Nanobody design against an HTH luxR-type domain

A lysine near the end of a helix lay in the middle of this site, flanked by a proline-bearing loop and a glycine-bearing one. The target was an HTH luxR-type domain-containing protein from a Phycisphaerae bacterium, and the binder was a 112-residue nanobody. All structures and binding effects described here were computed, and none was measured.

Target sequence: MDQSMPMFTDREWDGLAGSIPLSARQFDISRCLFRGLGDKQIAQELGISMSTVRTHMSRLFDKAGTQDRVGYILFLTNHFLDECRKQGCPHRQ

Starting binder sequence: EVQLVESGGGLVQAGGSLRLSCVASGITISLHHLAWYRQPPGNERDWVATITRERIGAADSVKGRFTVSRDNAKNTLYLQMNSLEPEDTATYYCWDFNSKIWGQGTLVTVSS

Backbone model:
Amino acid sequence: MDQSMPMFTDREWDGLAGSIPLSARQFDISRCLFRGLGDKQIAQELGISMSTVRTHMSRLFDKAGTQDRVGYILFLTNHFLDECRKQGCPHRQ
Amino acid sequence: EVQLVESGGGLVQAGGSLRLSCVASGITISLHHLAWYRQPPGNERDWVATITRERIGAADSVKGRFTVSRDNAKNTLYLQMNSLEPEDTATYYCWDFNSKIWGQGTLVTVSS
Repeated sequence: MDQSMPMFTDREWDGLAGSIPLSARQFDISRCLFRGLGDKQIAQELGISMSTVRTHMSRLFDKAGTQDRVGYILFLTNHFLDECRKQGCPHRQ
Repeated sequence: EVQLVESGGGLVQAGGSLRLSCVASGITISLHHLAWYRQPPGNERDWVATITRERIGAADSVKGRFTVSRDNAKNTLYLQMNSLEPEDTATYYCWDFNSKIWGQGTLVTVSS
């Protein structure tokens, strides 16, 4: 069991999925990226090949208009923070 | 207030071309991550193409046929659609990832 504090809770991930037009698989990849997983670990987690992971990542970055993993993480985090600023961040549990 | 207004949709025969426009207000499009999505009848919205300062990306299904561009002076995003196929029939929306606003959509119908 991972005991570290995750970046987003499951409820927060559901909110992101409802507000950002990414595919379900792209959110699966995003969850892995936010856990700090590398390509091999993502492949194991999702039951797919490393080459398939790299293809999904490339398409994800193309859709988001970001250069790399770091740019994408910042992009998605900024979406979350923008929602917090609009609705207030006291929704943390 | 942010608004995105699409135009340029219509009926076109397979093999034809259309250019869609998305006029933005309340934002500076050169600073935003902007995208085109489309919703075929009875289906979910699918990503078409994204343009940012750093990158242009497009879905595999439209690469080589569709080109996204922008005119910063007119604050307008474009989608040039060539070699249209009946499968391209959809309502096309522009989307701003930064402001999280959809346009109202413009219908493109491609007849065989």

Numbering runs sequentially along each chain and follows no antibody scheme. That lysine was the target's K63, met at the start by binder residues W47, T50 and F97. The binder's CDR2 followed the target's G65–Q67 loop, while Y37, W95 and W102 gathered around the target's P21. Each candidate was made from the parent, the best design up to that point, and compared with it. Changes always refer to binder residues.

1. H33W in CDR1, T50E in CDR2 and F97H in CDR3 had a predicted consequence for complex formation: a large loss. No reliable pose emerged. In the parent, H33 and T50 had hydrogen-bonded to the target's backbone at A64 and K63 respectively, and F97 had rested against its I20, P21, K63 and F75. Added bulk, a new charge or a more polar ring could each have been responsible.

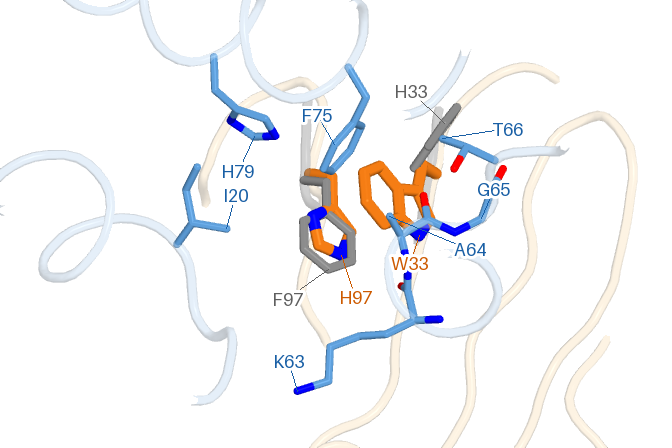
F97H and H33W laid onto the parent's pose near I20, K63, A64 and F75, with old side chains gray, new ones orange and target residues blue. In every panel, a dashed line is a polar contact in that particular model; a bond that most other predictions lack is treated as absent in the text.

2. In the model, H33T and F97W appeared to leave the binder better at binding the target. T33 gave up the histidine's A64 bond and F75 contact. W97 kept the phenylalanine's partners, reached the target's L22 and hydrogen-bonded to the K63 backbone. An indole offers both a broad nonpolar face and an NH donor, which plausibly suited this spot, though neither change was tested alone. The candidate became the parent, despite its R55 losing a salt bridge to the target's D62.

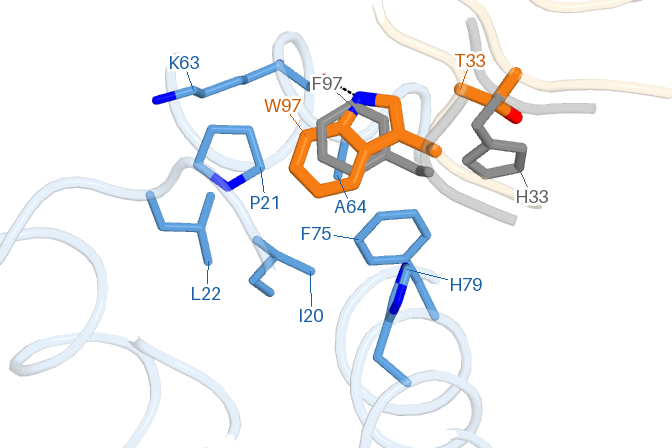
F97W and H33T with target residues I20, P21, L22, K63, A64 and F75.

3. Carrying T52F, R55E and G57A, all in CDR2, the binder was expected to attach far less firmly. The pose shifted. F52 lay against the target's D62 and K63, where T52 had met G65, and E55 paired with K63, where R55 had met T66 and Q67. A57 made no lasting contact. The new salt bridge apparently did not pay for the rearrangement.

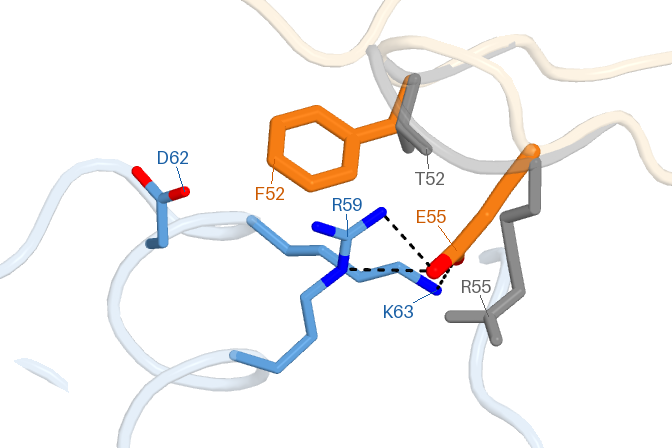
R55E and T52F near target residues R59, D62 and K63, with the parent laid onto the new pose.

4. Under T33P, R55H and G57S, the computed affinity hardly moved. P33 lost a faint contact with the target's A64, and H55 only grazed D62 and Q67. S57 hydrogen-bonded to the D62 backbone, which the glycine had merely brushed. Small gains and losses may have cancelled, and the parent stayed.

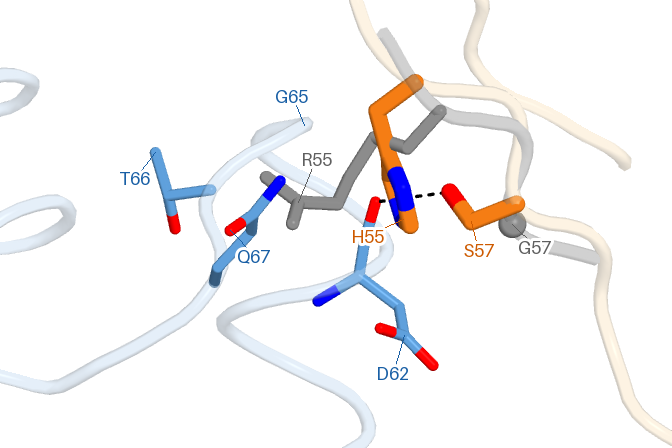
R55H and G57S beside target residues D62, G65, T66 and Q67.

5. K100L, in CDR3, brought a predicted loss in complex formation. The lysine had lain along the target's S19, I20 and H79, hydrogen-bonding to H79 and forming a salt bridge with D82. Leucine could make neither polar interaction and only skimmed the surface. These interactions seemed to outweigh any repulsion between the lysine and the target's nearby K86.

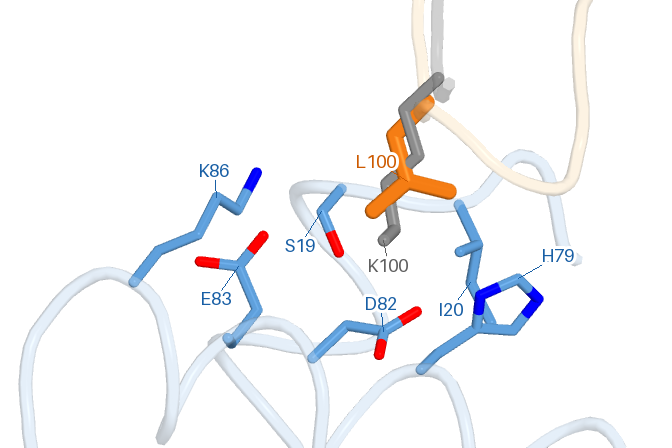
K100L among target residues S19, I20, H79, D82, E83 and K86.

6. With T28D in CDR1 and R55K and A58Y in CDR2, the modelled binder appeared better at binding. K55 formed a salt bridge with the target's D62 and a hydrogen bond to the T66 backbone, both missing from the parent's arginine. Positions 28 and 58 had no lasting target contact before or after, so the lysine was the likeliest contributor, although indirect effects remained possible. All three changes passed into the new parent.

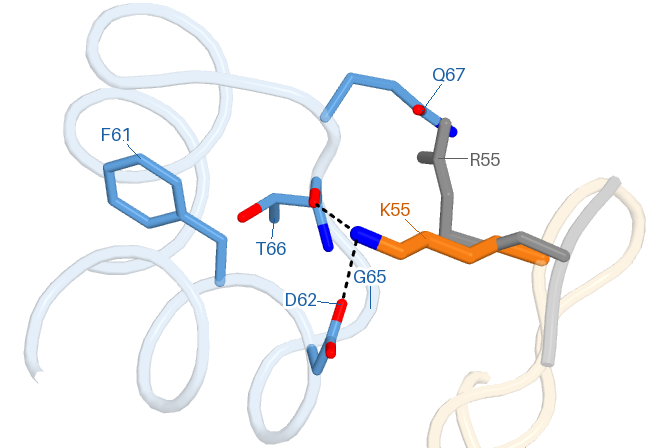
R55K with target residues F61, D62, G65, T66 and Q67.

7. A binder carrying T50V, W97Y and K100H was predicted to attach much less firmly. The model could not place it with confidence. The parent's T50 and W97 had both bonded to the target's K63 backbone, and K100 had bridged to D82 and E83. Both regions were altered at once, so the loss could not be apportioned.

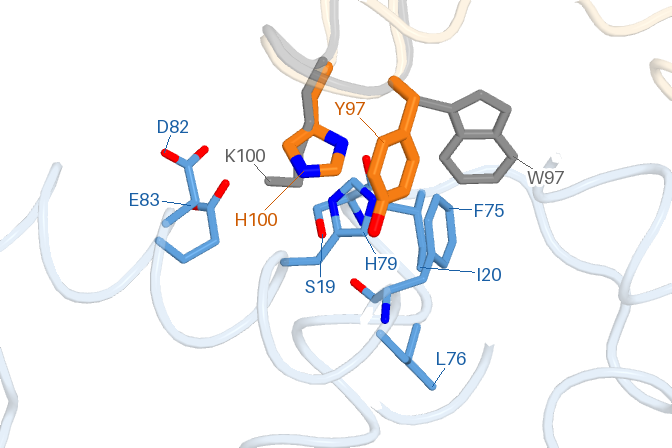
W97Y and K100H laid onto the parent's pose near target residues I20, F75, H79, D82 and E83.

8. Under T52Y and the CDR3 change N98Y, the predicted affinity moved downward. Y52 kept only a trace of the threonine's contact with the target's G65, and Y98 lost a slight one with D82. The binder's K55 also lost its T66 backbone bond. A large ring at 52 may have held CDR2 away from the target's loop.

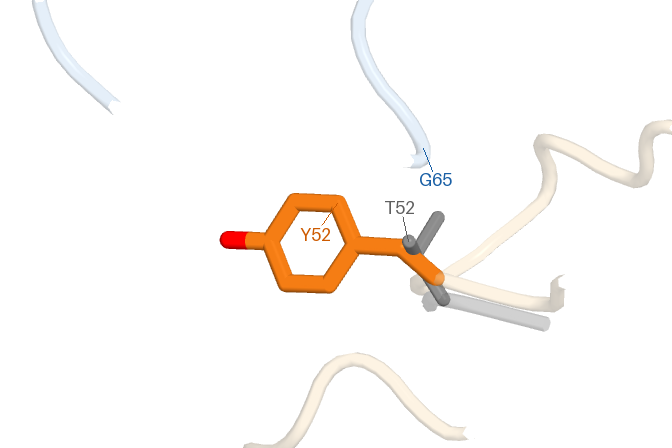
T52Y opposite the target's G65.

9. T52S, R53P and K55R made no appreciable difference to computed complex formation. S52 added a hydrogen bond to the target's G65 backbone, while position 53 stayed out of contact. R55 kept the lysine's D62 and T66 interactions and also reached F61, G65 and Q67. The richer contacts did not account for the flat result, and the parent was retained.

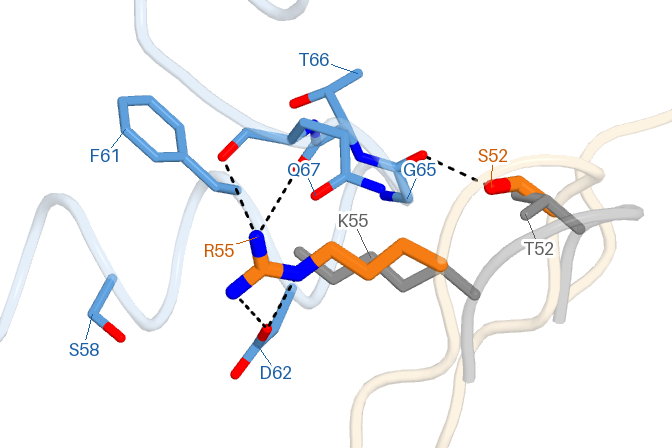
K55R and T52S with target residues F61, D62, G65, T66 and Q67.

10. In the model, T33E, G57Y and the CDR3 change S99A left the binder far worse at binding. E33 touched the target's A64 and F75 only lightly, and A99 lost a marginal contact with K86. Y57 settled against D62 and G65, while the binder's K55 lost its D62 salt bridge. The ring may have taken space that the lysine needed.

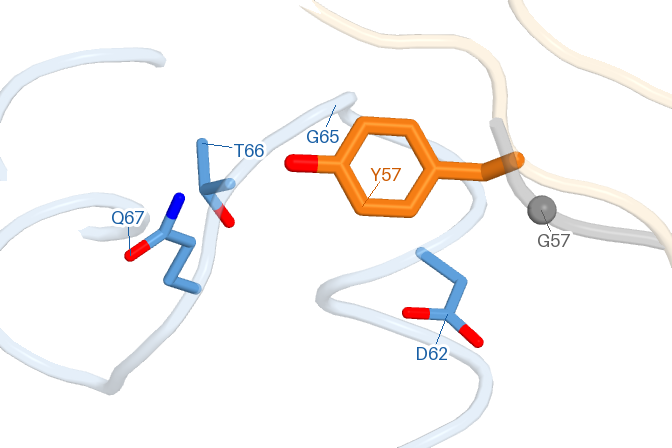
G57Y beside target residues D62, G65, T66 and Q67.

11. Carrying T50V alone, the binder was expected to attach far less firmly. Valine resembles threonine in size but has a methyl in place of the hydroxyl. The hydrogen bond and contact with the target's K63 disappeared, leaving V50 against G65. So large an effect from so small a change suggested that the hydroxyl anchored CDR2 to the end of the helix.

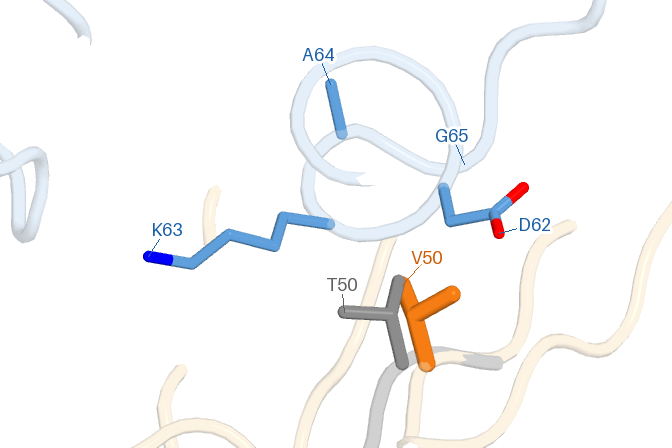
T50V near target residues D62, K63, A64 and G65.

12. Under K55N, the modelled affinity fell. The shorter, neutral asparagine hydrogen-bonded to the target's Q67 but gave up the D62 salt bridge and the T66 backbone bond. Reach and positive charge seemed worth more here than the replacement bond.

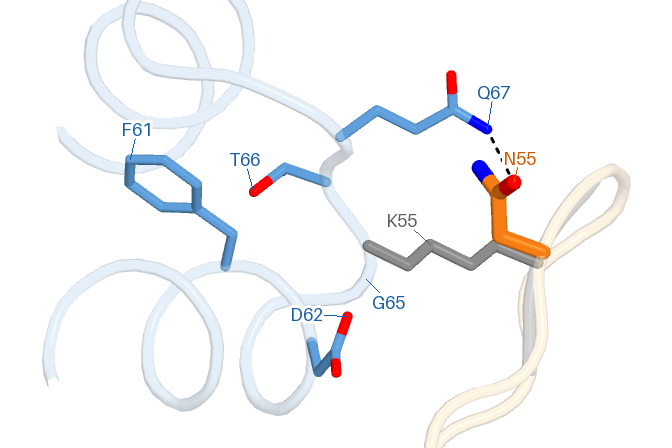
K55N with target residues D62, G65, T66 and Q67.

13. The predicted consequence of K100N was a large loss in complex formation. No dependable pose was found, so the asparagine's contacts were unknown. It lacked the length and charge with which lysine had run past the target's I20 and H79 to D82 and E83, a plausible cause.

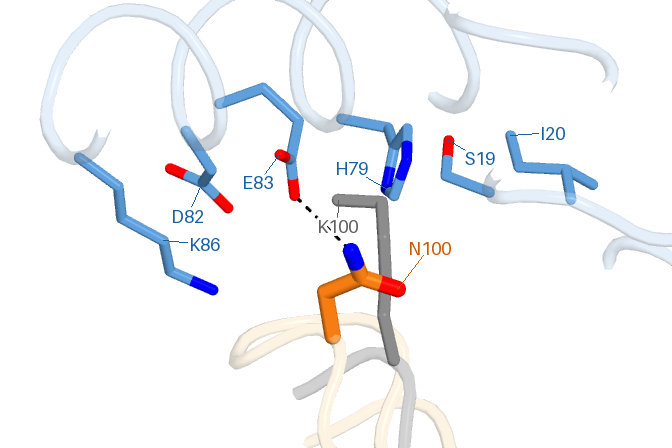
K100N near target residues I20, H79, D82 and E83.

14. In the model, T50N and K55L appeared to leave the binder much worse at binding, and its position on the target was uncertain. Leucine could not replace the salt bridge to the target's D62. Asparagine, though polar, may not have matched the threonine's geometry at the K63 backbone. Either change could have contributed.

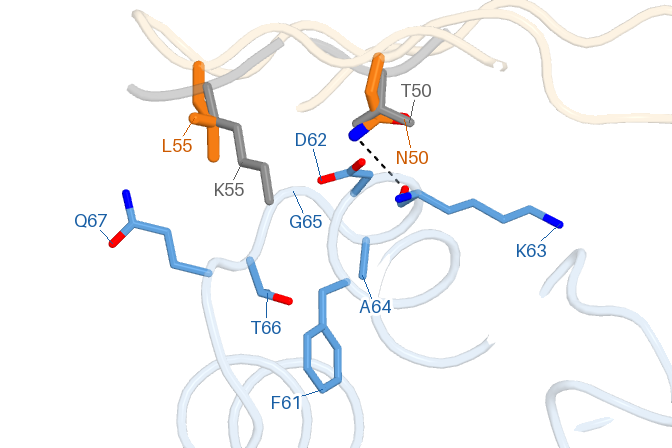
K55L and T50N near target residues D62, K63, G65 and T66.

15. With K100H alone, attachment was predicted to be far less firm. H100 contacted and hydrogen-bonded to the target's H79 and E83, but the salt bridges and the I20 contact were gone. As with leucine and asparagine, a shorter and largely uncharged side chain seemed a poor match for this acidic patch.

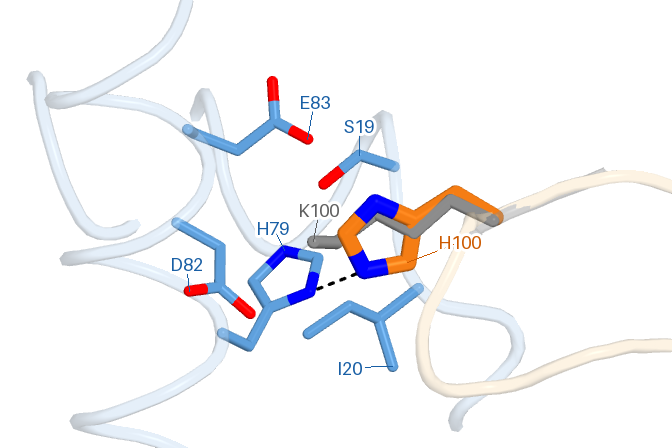
K100H with target residues I20, H79, D82 and E83.

16. Under T52H and S99W, the computed affinity dropped sharply. H52 only grazed the target's G65, and W99 found no stable partner where serine had brushed K86. The binder's K55 lost its T66 backbone bond, as it had alongside Y52. This again hinted at crowding at 52, although S99W may have shared the cost.

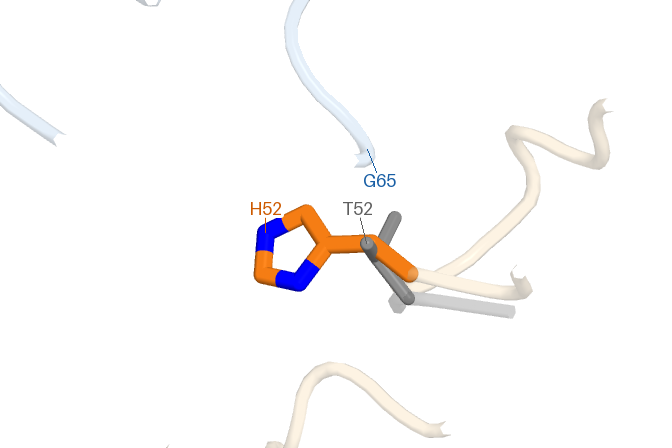
T52H opposite the target's G65.

17. W95F, in CDR3, meant a large predicted loss in complex formation. The tryptophan had covered the target's I20 and P21, whereas the smaller ring reached only P21. The binder's W97 also lost its K63 backbone bond, and K100 its I20 contact. W95 therefore seemed to support the surrounding CDR3 as well as cover the target.

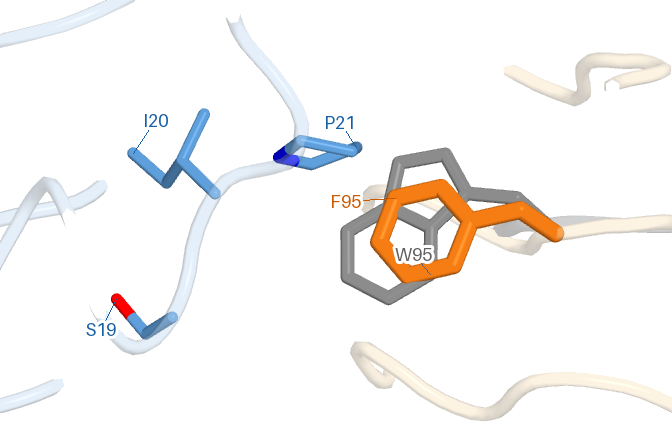
W95F against target residues S19, I20 and P21.

18. G57L appeared to leave the modelled binder worse at binding. Leucine made fuller contact than glycine, lying against the target's D62 and G65, but the binder's K55 lost its salt bridge and T50 no longer rested against K63. This echoed the candidate with Y57 and suggested that bulk at 57 displaced more useful interactions.

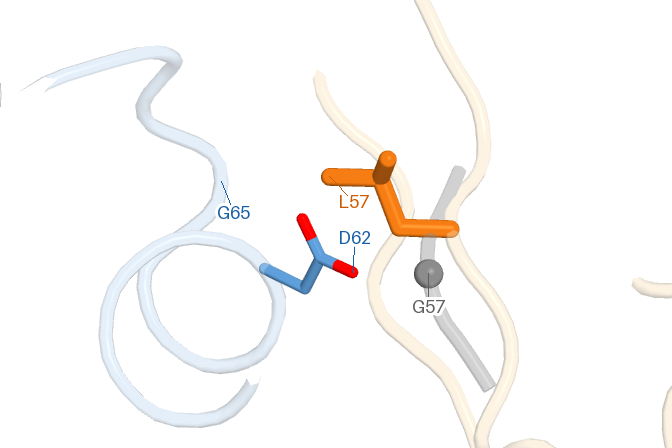
G57L beside target residues D62 and G65.

19. Carrying T52S alone, the binder was predicted to attach more firmly. Serine kept the contact with the target's G65 and added a hydrogen bond to its backbone, while the binder's E54 gained a backbone bond to Q67. Removing a methyl probably let the loops sit closer. In candidate 9, R53P or K55R may have masked this benefit. The change was kept.

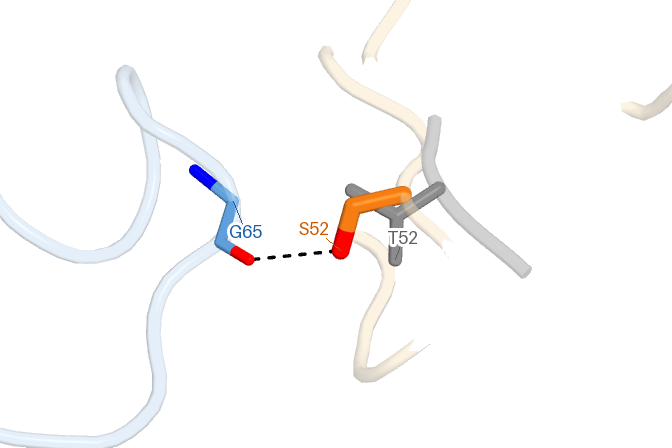
T52S opposite the target's G65.

Candidate 19 was the best design overall, carrying T28D, H33T, T52S, R55K, A58Y and F97W. It was predicted to bind far better than the starting design, with a confidently modelled interface.

Final binder sequence: EVQLVESGGGLVQAGGSLRLSCVASGIDISLHTLAWYRQPPGNERDWVATISREKIGYADSVKGRFTVSRDNAKNTLYLQMNSLEPEDTATYYCWDWNSKIWGQGTLVTVSS

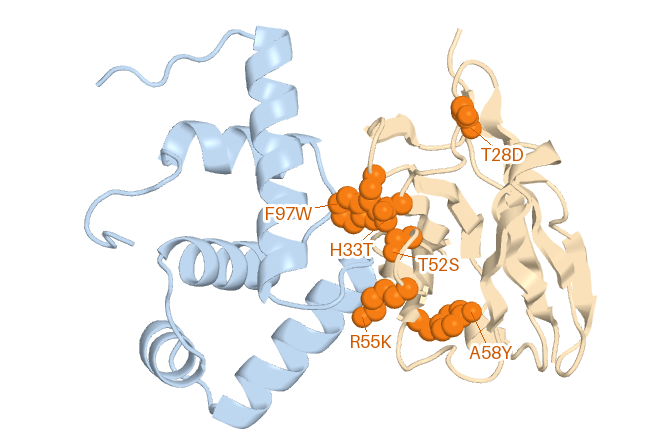
The whole final complex, with the target pale blue, the binder pale orange and side chains that differ from the start as orange spheres.

Against this target, the predictions favored large aromatics over the nonpolar patch: W95 on the target's I20 and P21, and W97 extending to L22, F75 and the K63 backbone, though W97 was never tested alone. Framework residues Y37, W47 and W102, and the salt bridge from the binder's D60 to the target's R59, were never varied. Along the target's backbone, the predictions favored small hydroxyl side chains, with T50 at K63 and S52 at G65. They also favored long, positive side chains at the acidic spots, with lysine or possibly arginine at 55 for D62, and lysine at 100 for D82 and E83. They argued against replacing T50, shrinking W95, neutralizing K55 or K100, and placing rings at 52 or bulk at 57, where added contacts came at the expense of the neighboring salt bridge.